A strand phenylalanine, set among other aromatic side chains, marks this site on a DUF3805 domain-containing protein from Gammaproteobacteria. The site is also rich in glutamates, and the binder is a 120-residue nanobody (VHH). All structures and binding effects described here are computed, and none comes from experiment.

Target sequence: MNQFYGKNWKIDLLPDWTGEHEEECSLVFHSEGIGALQISSYSKDGAVTDEDLKGLAQEHLEAGAKLIDVEAGDFKGFTLAFGVKGEFWQLWYVANGPRALFMTYNCDESDRADLPPTF

Starting nanobody: DVQLVESGGGLVQAGGSLRLSCAASGFTDSKDRMYWGRQAPGKGREWVSFISSRRGTAAYASSVKGRFTISRDNAKNTLYLQMNNLKPEDTALYYCAKPDFENFTPYMSWGQGTQVTVSS

Structure prediction before any mutation:
């Protein structure tokens, strides 16, 4: 299993998944294009709080989304998922000290059984 | 804000070729990842091809792999789909799409589509 690294994070890549770094994010996608995971990292002065993370998810909270607590290595926070117009989206809002990750996975709803890479 | 306008569709015989274009406008010229999708009459929407933003790495649905080629011209903000060896099963409305974000809320921006009809 190959590892794909960002500045302050790493993720194990399953077979047929590829990682690429871009100017403002990193992208992990399947060789047949089934789904794509986007990873954006942020920093602030001082620790990222639960309130900071929930602020980023405000529109989803107002729409009644359920937040599920999650740990991804040293990062902790929450995840949520939704479907819209035949698309499946899963979002992660996680933090470790002054660092935060915002991650999105999307695919066609019919392909949601294919799990994104673990982190 | 973002507008995606497809062109290049038409009627073509089986075995023929078409090149579709998707012009993007309406915000800063971003090198976001982009997709081609299609919808045949009476069927659900399916993705066709994907191109990553920076390196331009392409991925394809198995039904079109080896026949279709996605590419992009970042200077023109234009996405292309070269379709070769077309089959009647490829008949569909073809549209381009890209992810966008508003206040950390993702959504897909879709074009209106261009019709491709493949006759036997």
């Amino acid at each position: 299993m190959n590892q794909f690294y960002g500045k302050n994070w790493k993720i194990d890549l399953l077979p047929d998944w590829t990682g690429e770094h871009e100017e403002e994010c990193s992208l992990v996608f399947h060789s047949e294009g089934i789904g794509a995971l986007q990873i954006s990292s942020y920093s602030k002065d001082g620790a990222v709080t639960d309130e900071d993370l929930k602020g980023l998810a405000q529109e989803h909270l107002e729409a009644g989304a359920k937040l599920i607590d999650v740990e991804a290595g040293d990062f902790k926070g929450f995840t949520l998922a939704f479907g819209v117009k035949g698309e499946f989206w899963q979002l992660w809002y996680v933090a470790n000290g002054p660092r935060a990750l915002f991650m999105t996975y999307n695919c066609d709803e019919s392909d949601r059984a294919d799990l994104p890479p673990t982190f | 804000d973002v507008q995606l306008v497809e062109s290049g569709g038409g009627l073509v015989q089986a075995g023929g070729s078409l090149r579709l274009s998707c012009a993007a406008s309406g915000f800063t010229d971003s090198k976001d990842r982009m997709y081609w999708g299609r919808q045949a009459p009476g069927k659900g929407r399916e993705w066709v091809s994907f191109i990553s933003s920076r390196r331009g790495t392409a991925a394809y649905a198995s039904s079109v792999k080896g026949r279709f080629t996605i590419s992009r011209d970042n200077a023109k903000n234009t996405l292309y789909l070269q379709m070769n060896n077309l089959k009647p099963e490829d008949t569909a409305l073809y549209y381009c799409a890209k992810p966008d974000f508003e206040n950390f809320t993702p959504y897909m921006s879709w074009g209106q589509g261009t019709q491709v009809t493949v006759s036997s």

Numbering is sequential along each chain and follows no antibody scheme. Initially, the binder's CDR3 covers the patch around target Phe102, CDR2 faces target Glu20, Glu22 and Phe29, and CDR1 reaches target Gln38 and Asn106. Each design is made from, and compared with, the best so far, called the template.

In this binder, N103D is predicted to reduce binding sharply. Asn103 in CDR3 hydrogen-bonds to Glu59 on a target helix, whereas the aspartate design cannot be placed reliably. The two side chains are similar in shape, so repulsion between carboxylates is the likely cause.

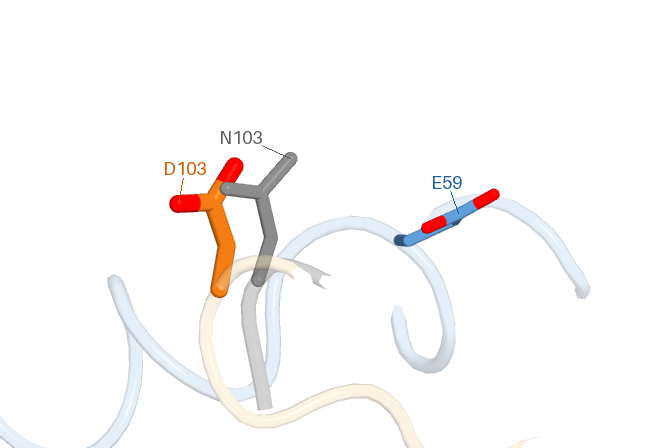
N103D beside target Glu59, with the old side chain gray, the new one orange and target residues blue. The close-ups each come from a single predicted structure, whose polar contacts are dashed; the text follows the consensus of the predictions, so the two can differ.

Should the binder carry S53A+F101I, its affinity is expected to rise. In CDR2, Ser53 hydrogen-bonds to target Glu22, which alanine only grazes. In CDR3, Phe101 lies against target Gln38, Phe102 and Thr104, of which isoleucine keeps Phe102. Binder Pro106 gains contact with target Thr104, while binder Thr105 loses its hydrogen bond to Glu59. A smaller residue may let CDR3 settle better, but neither replacement can be credited alone. This design becomes the template.

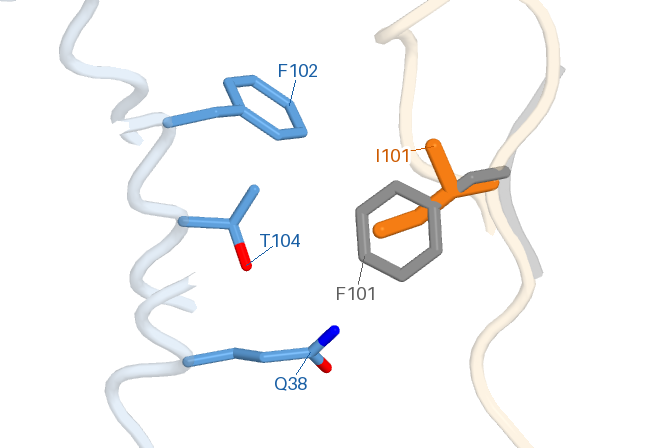
F101I with target Gln38, Phe102 and Thr104.

For the binder carrying R55I, the modelled association is strongly disfavored relative to the template. Arg55 in CDR2 rests against target Glu20, and with isoleucine no dependable binding mode emerges. A branched hydrocarbon probably suits this acidic surface poorly.

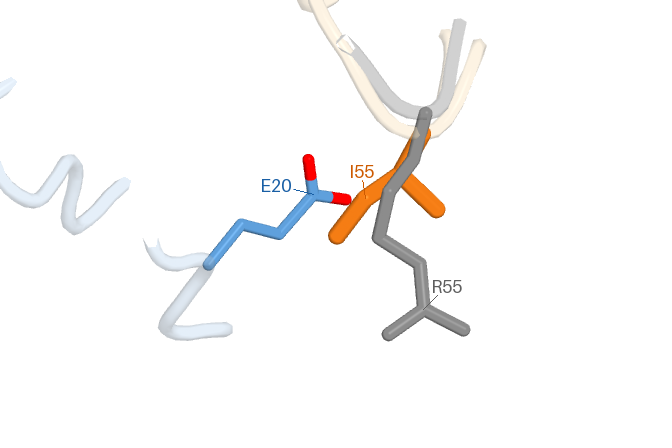
R55I, overlaid on the template's pose, near target Glu20.

With R55G, predicted binding drops. Glycine gives up the arginine's contact with Glu20, although binder Ala53 now meets target Glu22 and binder Lys65 forms a salt bridge with target Glu32. Both replacements at position 55 remove a positive charge, which may explain why both are set aside.

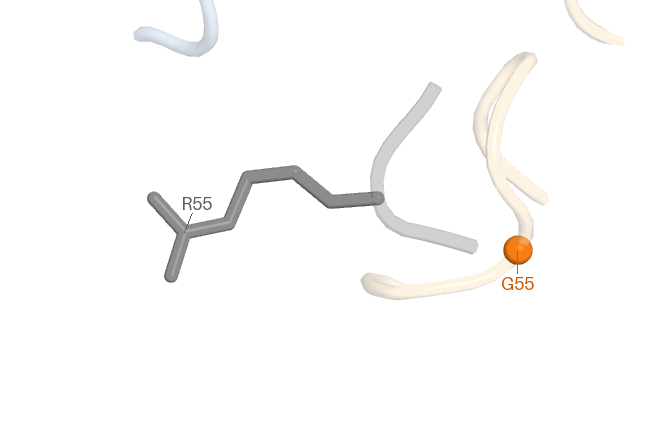
R55G, with the template overlaid on the new pose and no target residue near enough to draw.

The computed outcome of R33Q+Y107H is a greatly destabilized complex. In the template, CDR1 Arg33 touches target Leu27 and hydrogen-bonds to Gln38 and Asn106, while CDR3 Tyr107 only brushes target Trp89. The new design has no trustworthy placement, and the loss cannot be divided between its replacements.

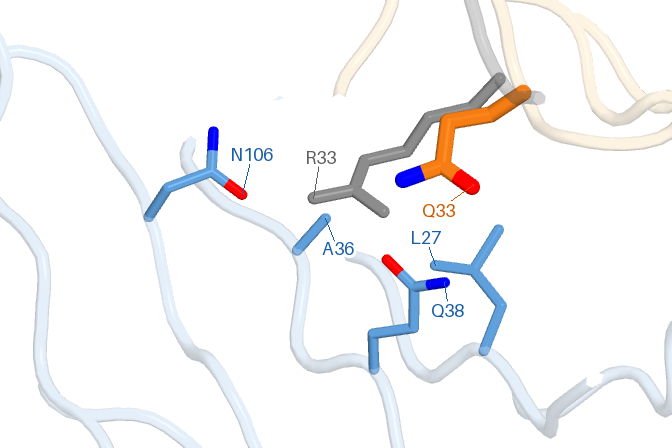
R33Q with target Leu27, Ala36, Gln38 and Asn106.

Introducing Y107L greatly decreases predicted affinity. Leucine, like tyrosine, makes only glancing contact with target Trp89, so the contacts do not explain the result. The ring may instead support the shape of CDR3.

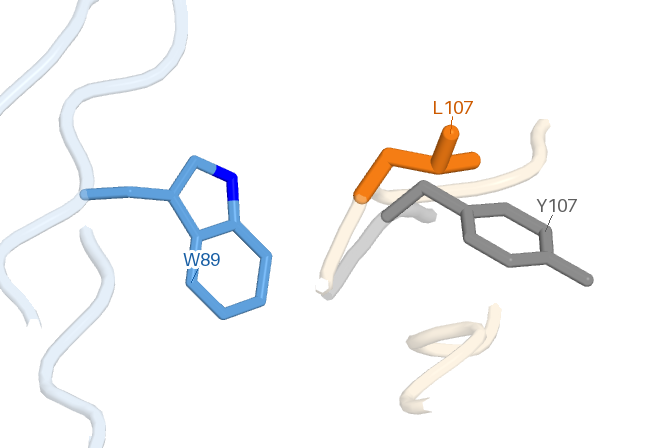
Y107L beside target Trp89.

In this binder, T57S does not appreciably alter predicted binding. Both residues at this CDR2 position hydrogen-bond to target Glu20 and lie against Phe29, and the serine design adds a salt bridge from binder Lys65 to target Glu32. The methyl group appears dispensable when the hydroxyl remains. The template keeps threonine.

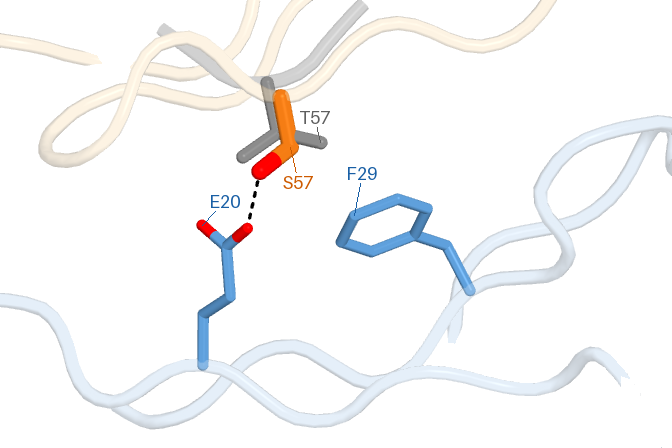
T57S with target Glu20 and Phe29.

Should the binder carry F104E, its affinity is expected to fall steeply. Phe104 in CDR3 nestles among target Tyr42, Leu56 and Phe102, with its backbone hydrogen-bonded to Tyr93. The glutamate design finds no convincing fit, plausibly because burying a charge in this hydrophobic pocket is costly.

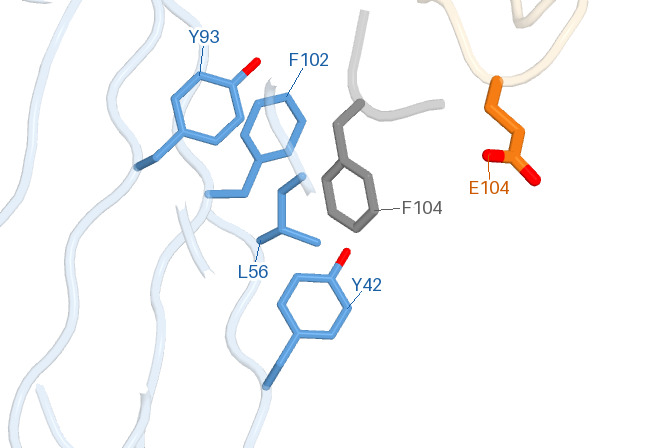
F104E, overlaid on the template's pose, with target Tyr42, Leu56, Tyr93 and Phe102.

For the binder carrying F104Y+M108S, association is predicted to be much less favorable. Besides the pocket contacts of Phe104, the template has CDR3 Met108 against target Glu87 and Trp89, but the variant's position is too uncertain to assign contacts. The added hydroxyl may crowd the pocket, serine may be too short to cover Trp89, or both.

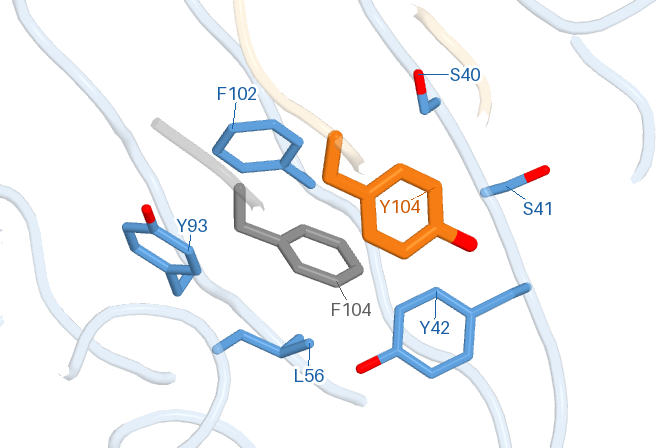
F104Y with target Tyr42, Leu56, Tyr93, Phe102 and their neighbors.

With R54F+T57K, modelled binding drops. In CDR2, the backbone hydrogen bond from Arg54 to target Glu22 gives way to phenylalanine packing against Glu22 and Glu23. Lys57 still touches target Phe29 but lacks threonine's hydrogen bond to Glu20, which gains one from the backbone of binder Arg55. Either lost bond could contribute, as could placing a nonpolar ring among acids.

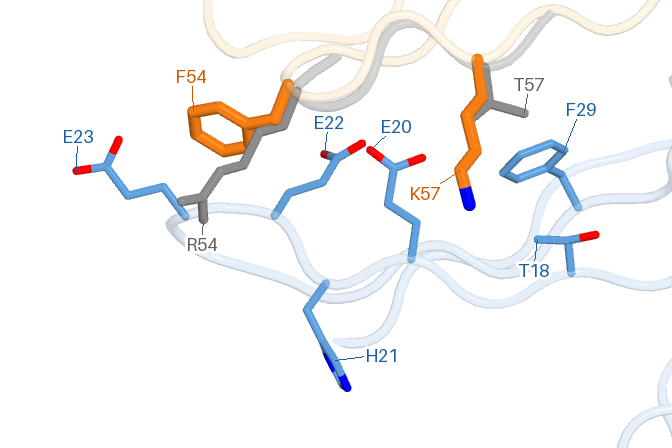
R54F+T57K with target residues including Glu20, Glu22, Glu23 and Phe29.

The predicted outcome of R33L is a far less stable complex. Leucine preserves contact with target Leu27, but its side chain cannot hydrogen-bond to Gln38 or Asn106. Elsewhere, binder Phe50 and Thr105 lose packing against target Leu27 and His60, respectively. New polar links from binder Lys65 to Glu32 and Thr105 to Glu59 do not compensate, which suggests that arginine's polar tip is important.

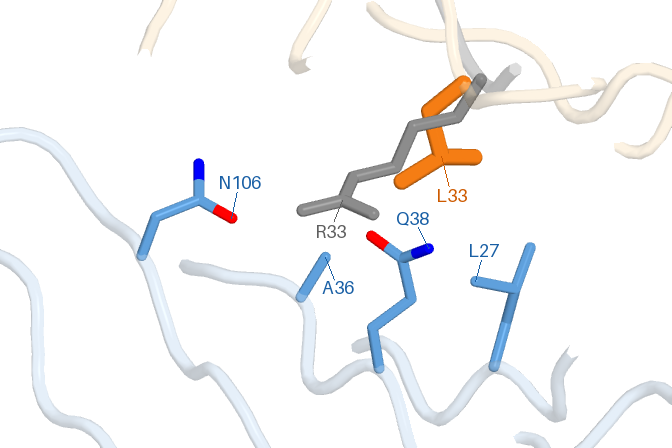
R33L with target Leu27, Ala36, Gln38 and Asn106.

Introducing A59Y severely decreases computed affinity. Ala59 in CDR2 sits against Ser31 and Glu32 of a target loop, and the tyrosine design yields no reliable arrangement. There is probably too little room for a ring.

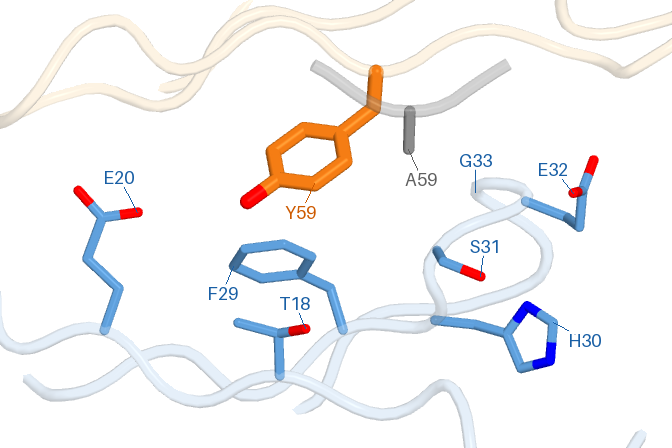
A59Y with target residues including Phe29, His30, Ser31 and Glu32.

In this binder, R33A+P99S is predicted to reduce binding greatly. Alanine removes the side chain that reaches target Leu27, Gln38 and Asn106, while serine replaces a CDR3 proline that scarcely meets target Trp89. The resulting complex is poorly defined. This agrees with the other losses of Arg33, though a looser CDR3 could also contribute.

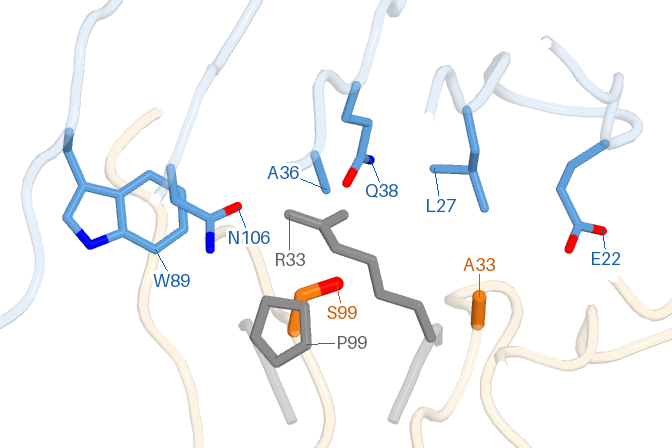
R33A+P99S with target residues including Leu27, Gln38, Trp89 and Asn106.

Should the binder carry S52T, its affinity is expected to rise. Threonine keeps the hydrogen bond that this CDR2 serine makes to target Glu20 and adds packing against Leu27 and Phe29, plausibly through its methyl group. Binder Tyr35 gains contact with target Ile34 and a hydrogen bond to Asn106, and binder Trp47 meets target Glu87. Meanwhile, binder Phe50 leaves Leu27 and binder Trp110 loses its hydrogen bond to Glu87. This design becomes the template.

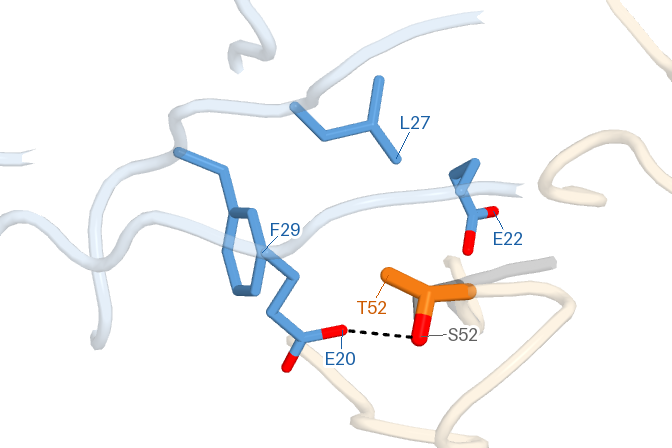
S52T with target Glu20, Glu22, Leu27 and Phe29.

For the binder carrying F50M, the modelled association is favored over the template. Phe50 in CDR2 contacts target Phe29, Ile34 and Ala36, whereas methionine retains only Phe29. Binder Ala59 gains packing against target Glu32, but the new Tyr35 contacts disappear, as does a salt bridge from binder Lys31 to target Glu23. These changes do not readily explain the gain, although a flexible side chain may fit more easily. The replacement is carried forward.

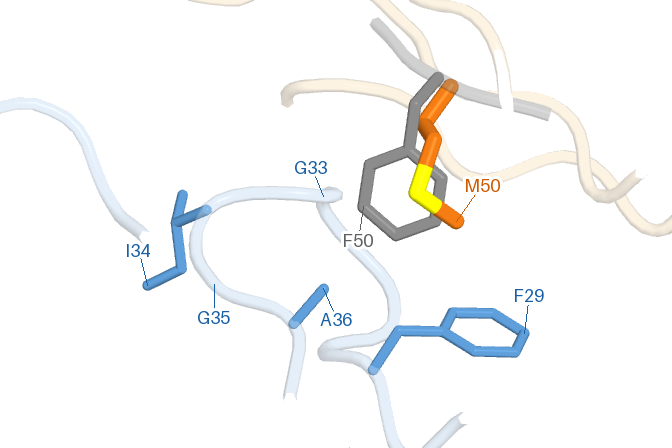
F50M with target residues including Phe29, Ile34 and Ala36.

With T52Q, predicted binding drops steeply. Thr52 hydrogen-bonds to target Glu20 and rests on Phe29, while the glutamine design cannot be positioned with confidence. Since serine and threonine are both accommodated, glutamine is probably too long.

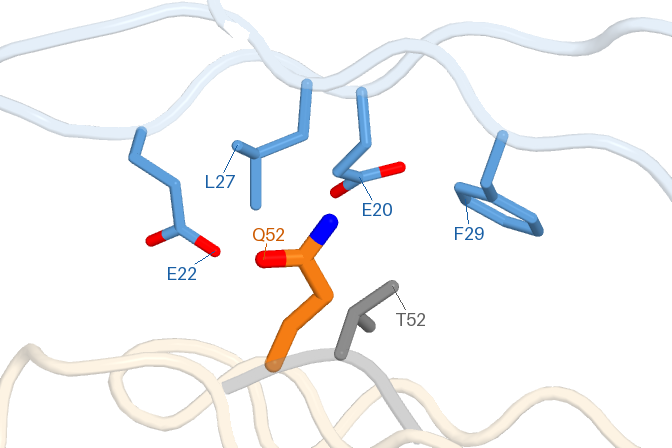
T52Q with target Glu20, Glu22, Leu27 and Phe29.

The best design overall carries F50M+S52T+S53A+F101I. It is predicted to bind far better than the starting nanobody, and its interface is modelled with confidence.

Final sequence: DVQLVESGGGLVQAGGSLRLSCAASGFTDSKDRMYWGRQAPGKGREWVSMITARRGTAAYASSVKGRFTISRDNAKNTLYLQMNNLKPEDTALYYCAKPDIENFTPYMSWGQGTQVTVSS

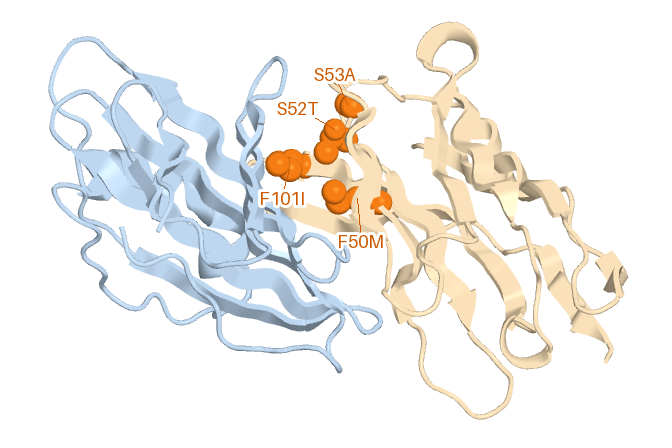
The whole final complex, with the target pale blue, the binder pale orange and side chains that differ from the start as orange spheres.

The predictions favor a binder whose CDR3 covers the target's aromatic patch with nonpolar side chains. Binder Phe104 fills the pocket of Tyr42, Leu56 and Phe102, with Ile101 alongside, while binder Pro106 and Met108 cover target Trp89. Next to this patch, neutral Asn103 and Thr105 hydrogen-bond to target Glu59 and His60. In CDR1, arginine is preferred at position 33, where it reaches target Gln38 and Asn106.

In CDR2, the predictions favor short hydroxyl side chains facing target Glu20 and Phe29, namely threonine at 52 and threonine or serine at 57. They also prefer methionine to phenylalanine at 50, arginine at 55 and a small residue at 59. Ala53 and Ile101 are supported only as a pair. The replacements to avoid are acids at binder positions 103 or 104, a longer side chain at 52, a bulky one at 59, loss of Arg33 or Arg55, and leucine in place of Tyr107, despite that residue's slight contact with the target.